The site on this DUF427 domain-containing protein from Algihabitans albus poses a problem of mixed chemistry. Hydrophobic side chains lie among acidic and basic ones across strands, loops and a bit of helix, so a nanobody has to cover greasy surface without stranding the polar groups beside it. Nothing here rests on a binding experiment; every structure and effect is computed.

The target sequence is: MAETKQKPRIDVVDLSETLEVLFNGEIITRSSRAKVLFEGSLPARYYVPASDVRLELLRPTATKTHCPWKGEANYFSIEVGGKVAEDAVWSYRNPIPEMTKIAGLLSFYPERVDKLHLV

The starting nanobody is: QVQLQESGGGLVQPGGSLRLSCAASGSISSILGTGWYRQPPGKQREWVATIFSSGRTGYADSVKGRFAISRDNAKNTVYLQMNDLKPEDTAVYYCNAFDVYSQSWGQGTQVTVSS

This is the structural model for those sequences.
Amino acid sequence: MAETKQKPRIDVVDLSETLEVLFNGEIITRSSRAKVLFEGSLPARYYVPASDVRLELLRPTATKTHCPWKGEANYFSIEVGGKVAEDAVWSYRNPIPEMTKIAGLLSFYPERVDKLHLV
Amino acid sequence: QVQLQESGGGLVQPGGSLRLSCAASGSISSILGTGWYRQPPGKQREWVATIFSSGRTGYADSVKGRFAISRDNAKNTVYLQMNDLKPEDTAVYYCNAFDVYSQSWGQGTQVTVSS
Repeated sequence: MAETKQKPRIDVVDLSETLEVLFNGEIITRSSRAKVLFEGSLPARYYVPASDVRLELLRPTATKTHCPWKGEANYFSIEVGGKVAEDAVWSYRNPIPEMTKIAGLLSFYPERVDKLHLV
Repeated sequence: QVQLQESGGGLVQPGGSLRLSCAASGSISSILGTGWYRQPPGKQREWVATIFSSGRTGYADSVKGRFAISRDNAKNTVYLQMNDLKPEDTAVYYCNAFDVYSQSWGQGTQVTVSS
């Protein structure tokens, strides 16, 4: 039995590589200030400062999710040339205190964009 | 698909050392990182260390300064050198390789640190 009595450990590491996200022919972000988040055995997630993202291509949505160990996530769709990546981006604007290092950063579902890679 | 095979686990006394190996085969060209996780008894699997495709490394705070991850590209093998081992390091250690869409796991190798 692999039952645990503790919340999963979350580790955040700064990257020196540049994160690039592409959608419908446009670079949505190209950031040299990305962080990678490891949470238990979940897929690694990449977070970038909002100032490194082409925010004019993002549309806030009504979608919200709650993580007891990170807080409430707000979501955005990406729209480029009439093509929409629904709820492809999330952010913890006001995370729980332990997670202030990702506050306001943006992260992307790699399966909802055309490419997410380190350059 | 990437297939991963761990080796190097065993029983060691506190303060001792072990070196874990993870040999990768299959489709490895899209891997963003290869690394190690561990599952201590009665706990959830937790991240230990990663070596990224760029060669940059990252470590969980609990192992910094004691563990070192490295890669031999010619052998498609990633190593975890574990020094100054403590009873708290007792766990099944899993190799992990990930890309943007998915991750692959090895079957695990037991590390037991006990007097």

Residues are numbered sequentially along each chain, with no antibody scheme. The binder's framework supplies much of the starting interface: E46 forms a salt bridge with target R9, while W47 hydrogen-bonds to R9 through the backbone and lies against target D11, V13 and F38. CDR2 meets the target's D14–E17 stretch, and CDR3 reaches S41, P110 and L116. Each step modifies the parent, meaning the best design so far, and substitutions always belong to the binder.

The first variant, with S54N, V100D and Q103V, should bind far less tightly than the parent. It has no reliable pose, but D100 would put a charge where valine meets target P110 and L116. The hydrogen bonds from S54 to target E17 and from Q103 to the backbone of target S41 are also at stake.

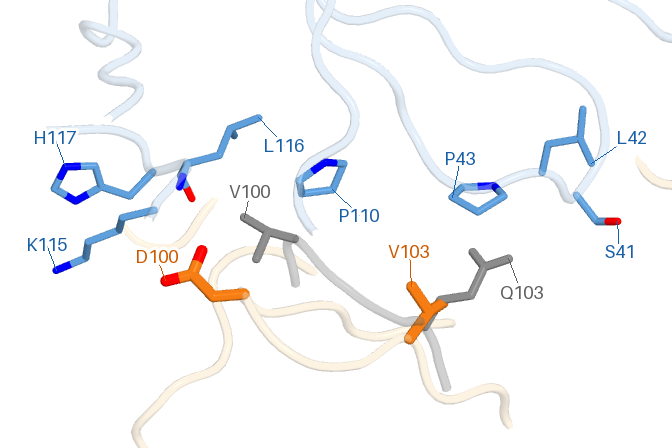
V100D and Q103V, overlaid on the parent's pose near target S41, P110 and L116, with old side chains gray, new ones orange and target residues blue. The close-ups each come from a single predicted structure, whose polar contacts are dashed; a bond that most other predictions lack is treated as absent in the text.

Given L32V, F52W and V100I, the next variant is expected to fall far short of the parent. Binder L32 in CDR1 only grazes target Y46, whereas F52 rests on target L15. Enlarging positions 52 and 100 may crowd the interface, though no dependable pose confirms it.

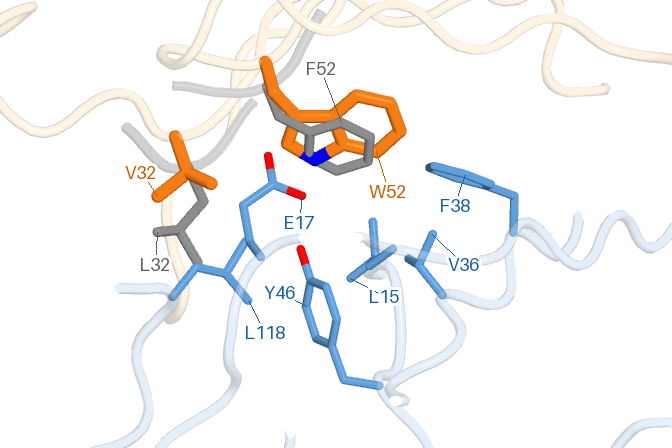
F52W and L32V near target L15, Y46 and L118.

Pairing S54G with Y101S yields a binder predicted to grip less firmly. It gives up both the hydroxyl that bonds to target E17 and the ring on target P110, and its placement becomes uncertain.

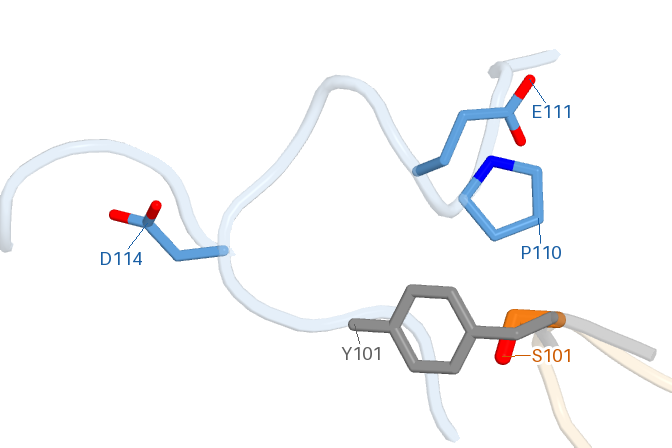
Y101S beside target P110, E111 and D114.

With T50L, S54T and Y101L, the modelled binder badly underperforms the parent. T50 hardly reaches target F38, while the other two substitutions alter the contacts with E17 and P110. Without a credible pose, the cause cannot be assigned.

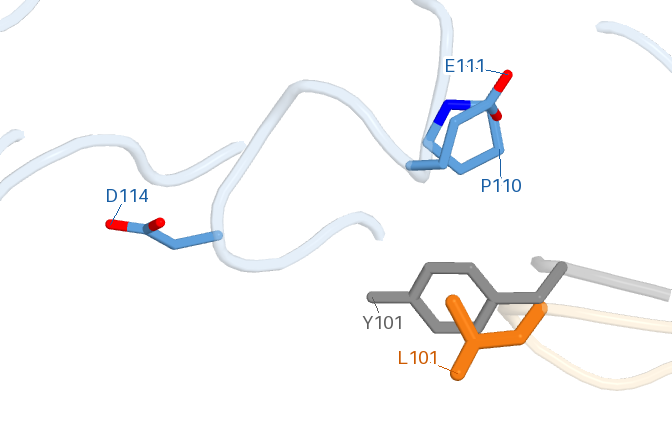
Y101L, overlaid on the parent's pose, near target P110 and E111.

The L32S, F52W and Q103W variant should bind less tightly. Large indoles replace the phenyl on target L15 and the amide bonded to target S41, which may be hard to accommodate, but again the pose is unresolved.

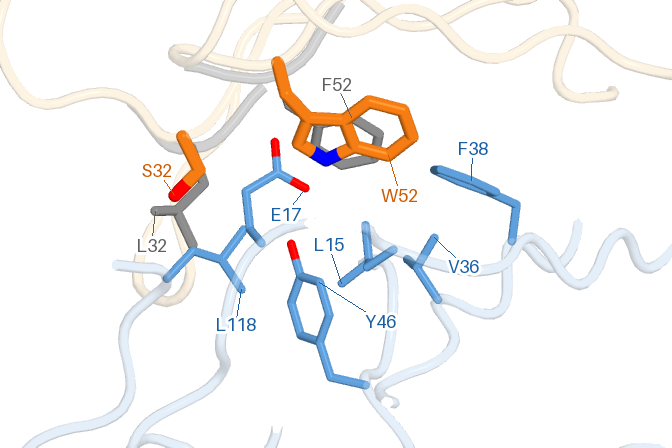
F52W and L32S near target L15, F38 and Y46.

Given S54G alone, binding is expected to fall far below the parent's. Glycine cannot keep the side-chain bond to target E17 and may loosen CDR2, and no clear pose survives. Why it fares worse alone than with Y101S is unexplained.

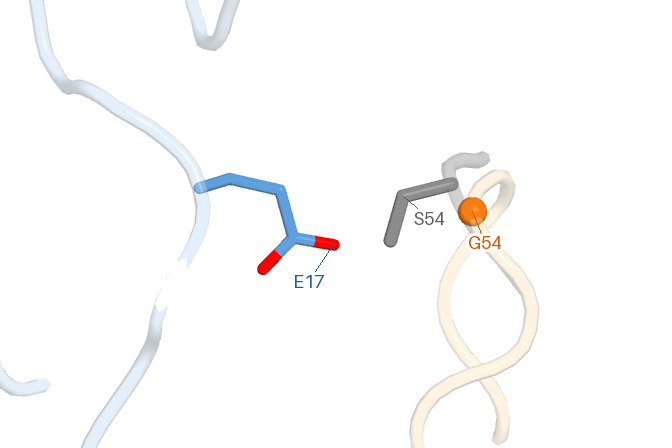
S54G opposite target E17.

Y101S alone yields a weaker predicted grip. Serine still touches target P110, and binder F52 picks up target V36, but a small polar group probably covers the proline less well than an aromatic ring.

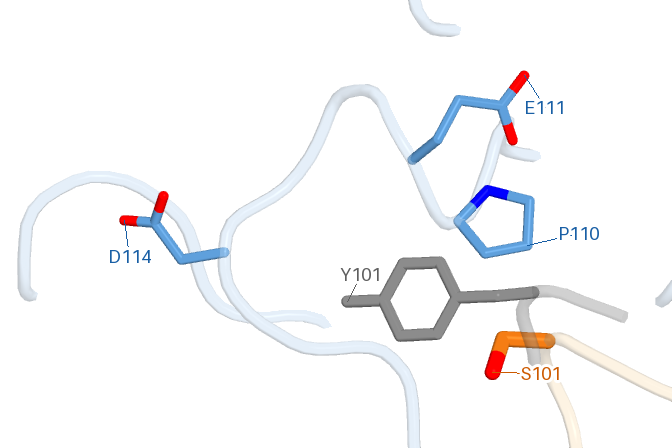
Y101S near target P110 and E111.

Combining G58V, V100A and Y101S gives a binder predicted to outperform the parent, and all three are carried forward. Valine in CDR2 packs against target V13, where glycine made no steady contact. A100 keeps target L116 but releases P110, S101 stays on P110, and binder F52 gains target L118. Since Y101S alone was unfavorable, the benefit presumably involves one or both of the other substitutions.

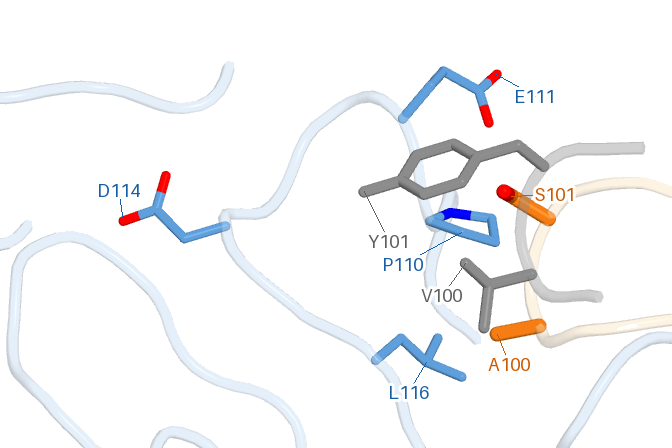
V100A and Y101S near target P110 and L116.

The T50W, F52Y and A100Y variant should bind far less tightly than this new parent. All three add bulk, facing target F38, the L15/L118 pair and L116 respectively. Crowding is plausible, although there is no trustworthy pose to inspect.

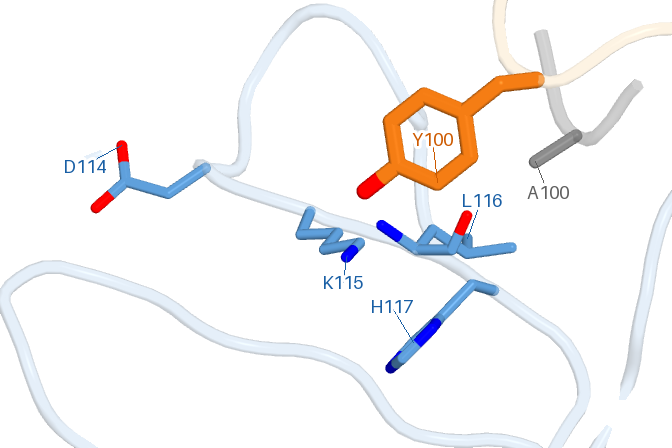
A100Y, overlaid on the parent's pose, near target K115 and L116.

Given F52W, V58L and S101V, the variant is expected to roughly equal the parent, which is retained. Tryptophan keeps target L118 but loses L15, leucine stays on V13, and valine adds E111 to P110. Elsewhere, binder S54 and R56 lose their bonds to target E17 and the D14 backbone, and A100 leaves L116. Gains and losses may cancel.

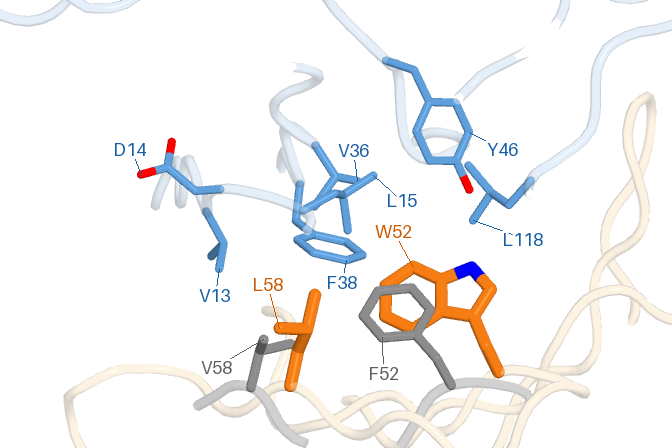
F52W and V58L near target V13, L15 and L118.

S54W with F98L yields a far weaker predicted grip. W54 still bonds to target E17 and reaches L118, while position 98 in CDR3 stays marginal. However, binder F52 loses both L15 and L118, and R56 loses a bond to target S16. The indole may be displacing its better-placed neighbors.

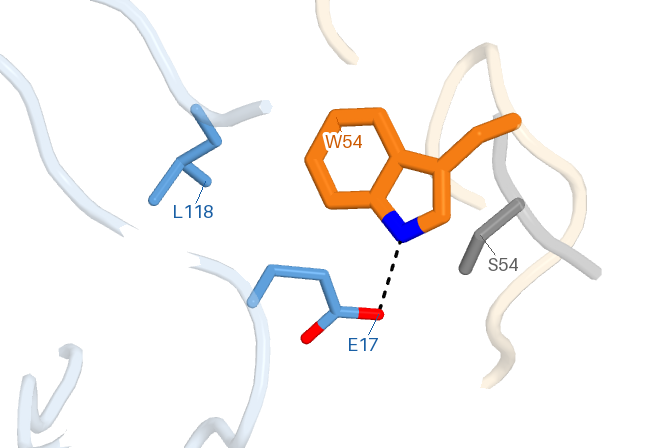
S54W beside target E17 and L118.

With R56H and S101L, the modelled binder far outperforms the parent and replaces it. Arginine bonded to target S16 and the D14 backbone; histidine lies along L15, S16 and E17 and bonds to the latter two. Leucine covers target E111 as well as P110. A closer polar fit and more nonpolar coverage could both contribute, and this step does not separate them.

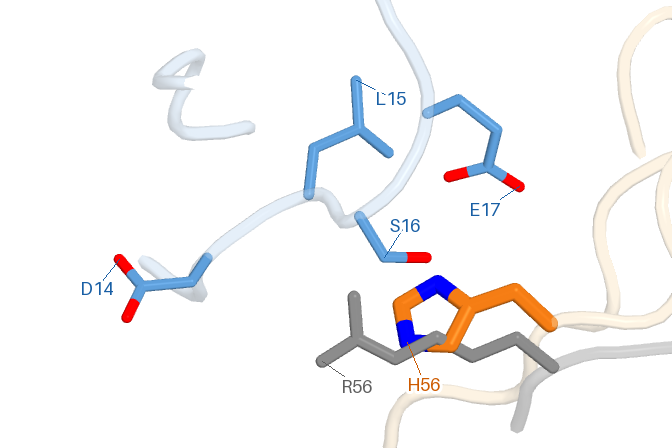
R56H along target D14, L15, S16 and E17.

The T50A and F52P variant should bind far less tightly. T50 offers target F38 very little, but F52 now spans target L15, E17 and L118. Proline removes that ring and constrains the backbone, a likely reason why no convincing pose emerges.

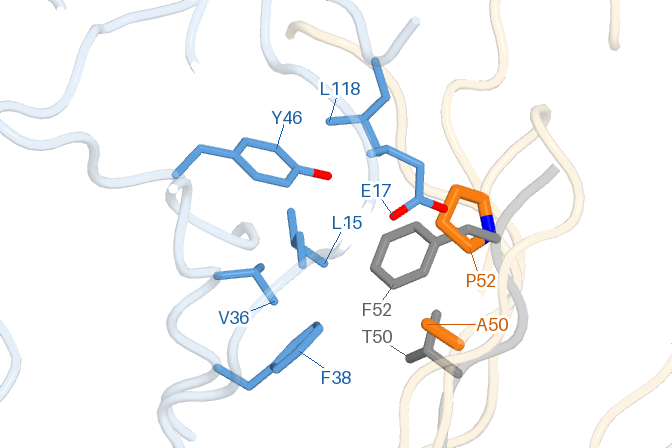
F52P and T50A near target L15, F38 and L118.

Given H56S, the variant is expected to surpass the parent, and it becomes the new one. Serine gives up histidine's packing and its bond to target S16, keeping only the bond to E17. The contacts alone do not explain the gain, though a compact donor may reach the carboxylate with less strain.

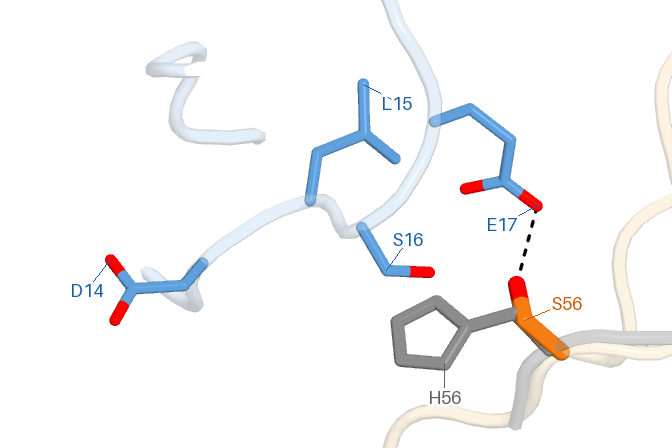
H56S beside target S16 and E17.

S56A yields a binder predicted to hold less firmly. Alanine touches target E17 but cannot hydrogen-bond to it. Because only the hydroxyl is removed, this suggests that serine's polarity matters and small size is not enough.

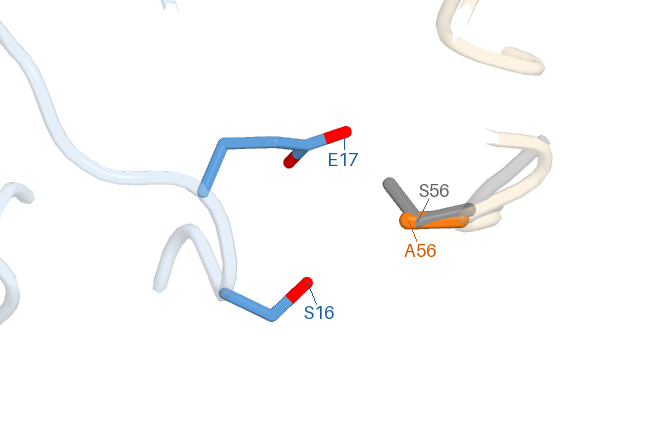
S56A near target S16 and E17.

With F52V, the modelled binder underperforms the parent by a wide margin. Valine retains target E17 but reaches neither L15 nor L118. It is hydrophobic, but apparently too short to bridge the two leucines.

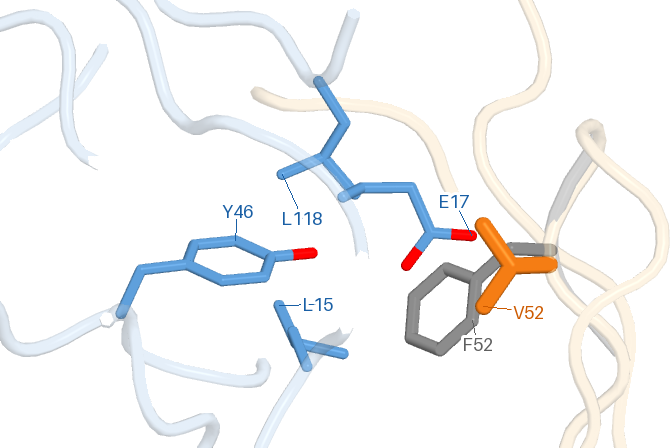
F52V near target L15, E17 and L118.

The S56T and V58P variant should bind less tightly than the parent. Threonine bonds to both target S16 and E17, yet proline only skims V13, and binder F52 loses E17. The extra hydrogen bond seems not to repay the lost packing, although neither substitution is isolated.

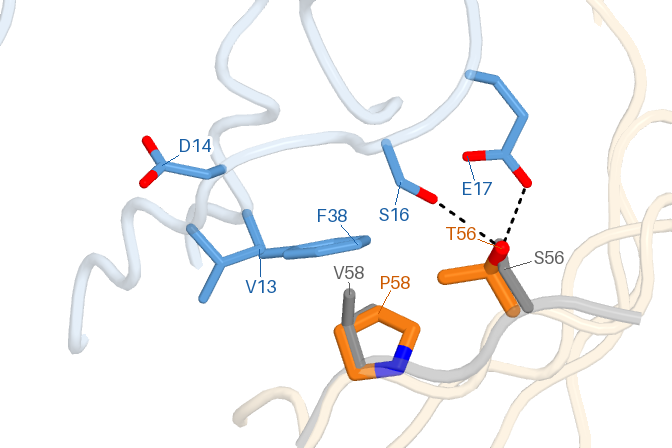
S56T and V58P near target V13, S16 and E17.

The best design overall is therefore the one reached with H56S. It differs from the start by R56S, G58V, V100A and Y101L, has a confidently modelled interface, and is predicted to bind far better.

Its sequence is: QVQLQESGGGLVQPGGSLRLSCAASGSISSILGTGWYRQPPGKQREWVATIFSSGSTVYADSVKGRFAISRDNAKNTVYLQMNDLKPEDTAVYYCNAFDALSQSWGQGTQVTVSS

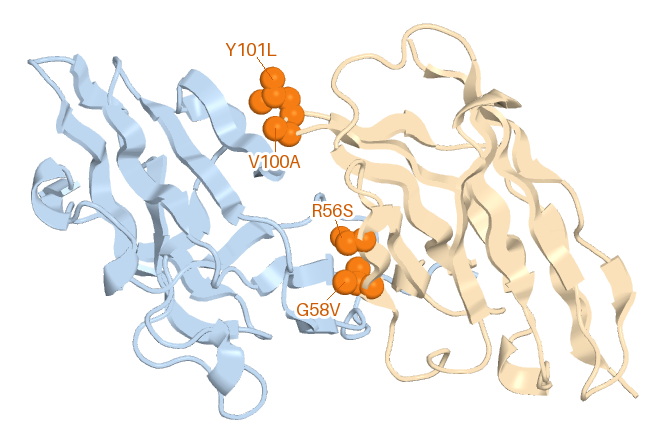
The final complex, with the target pale blue, the binder pale orange and the side chains that differ from the start as orange spheres.

Against this target, the predictions favor a CDR2 that combines hydrophobic packing with small hydrogen-bond donors. That means phenylalanine at binder position 52 across target L15 and L118, serines at 54 and 56 for target E17, and an aliphatic residue such as valine at 58 against target V13. In CDR3 they favor alanine at 100 on target L116 and leucine at 101 over P110 and E111, though both arrived alongside other substitutions. Binder E46 and W47, on and around target R9, and Q103, on the S41 backbone, persist in the best design, but their individual worth is untested.

The clearest things to avoid, by these predictions, are shrinking F52 and stripping the hydroxyl from 54 or 56. Extra bulk at 50, 54 or 100, charge at 100 and proline in CDR2 also look unfavorable, on the weaker evidence of combined substitutions.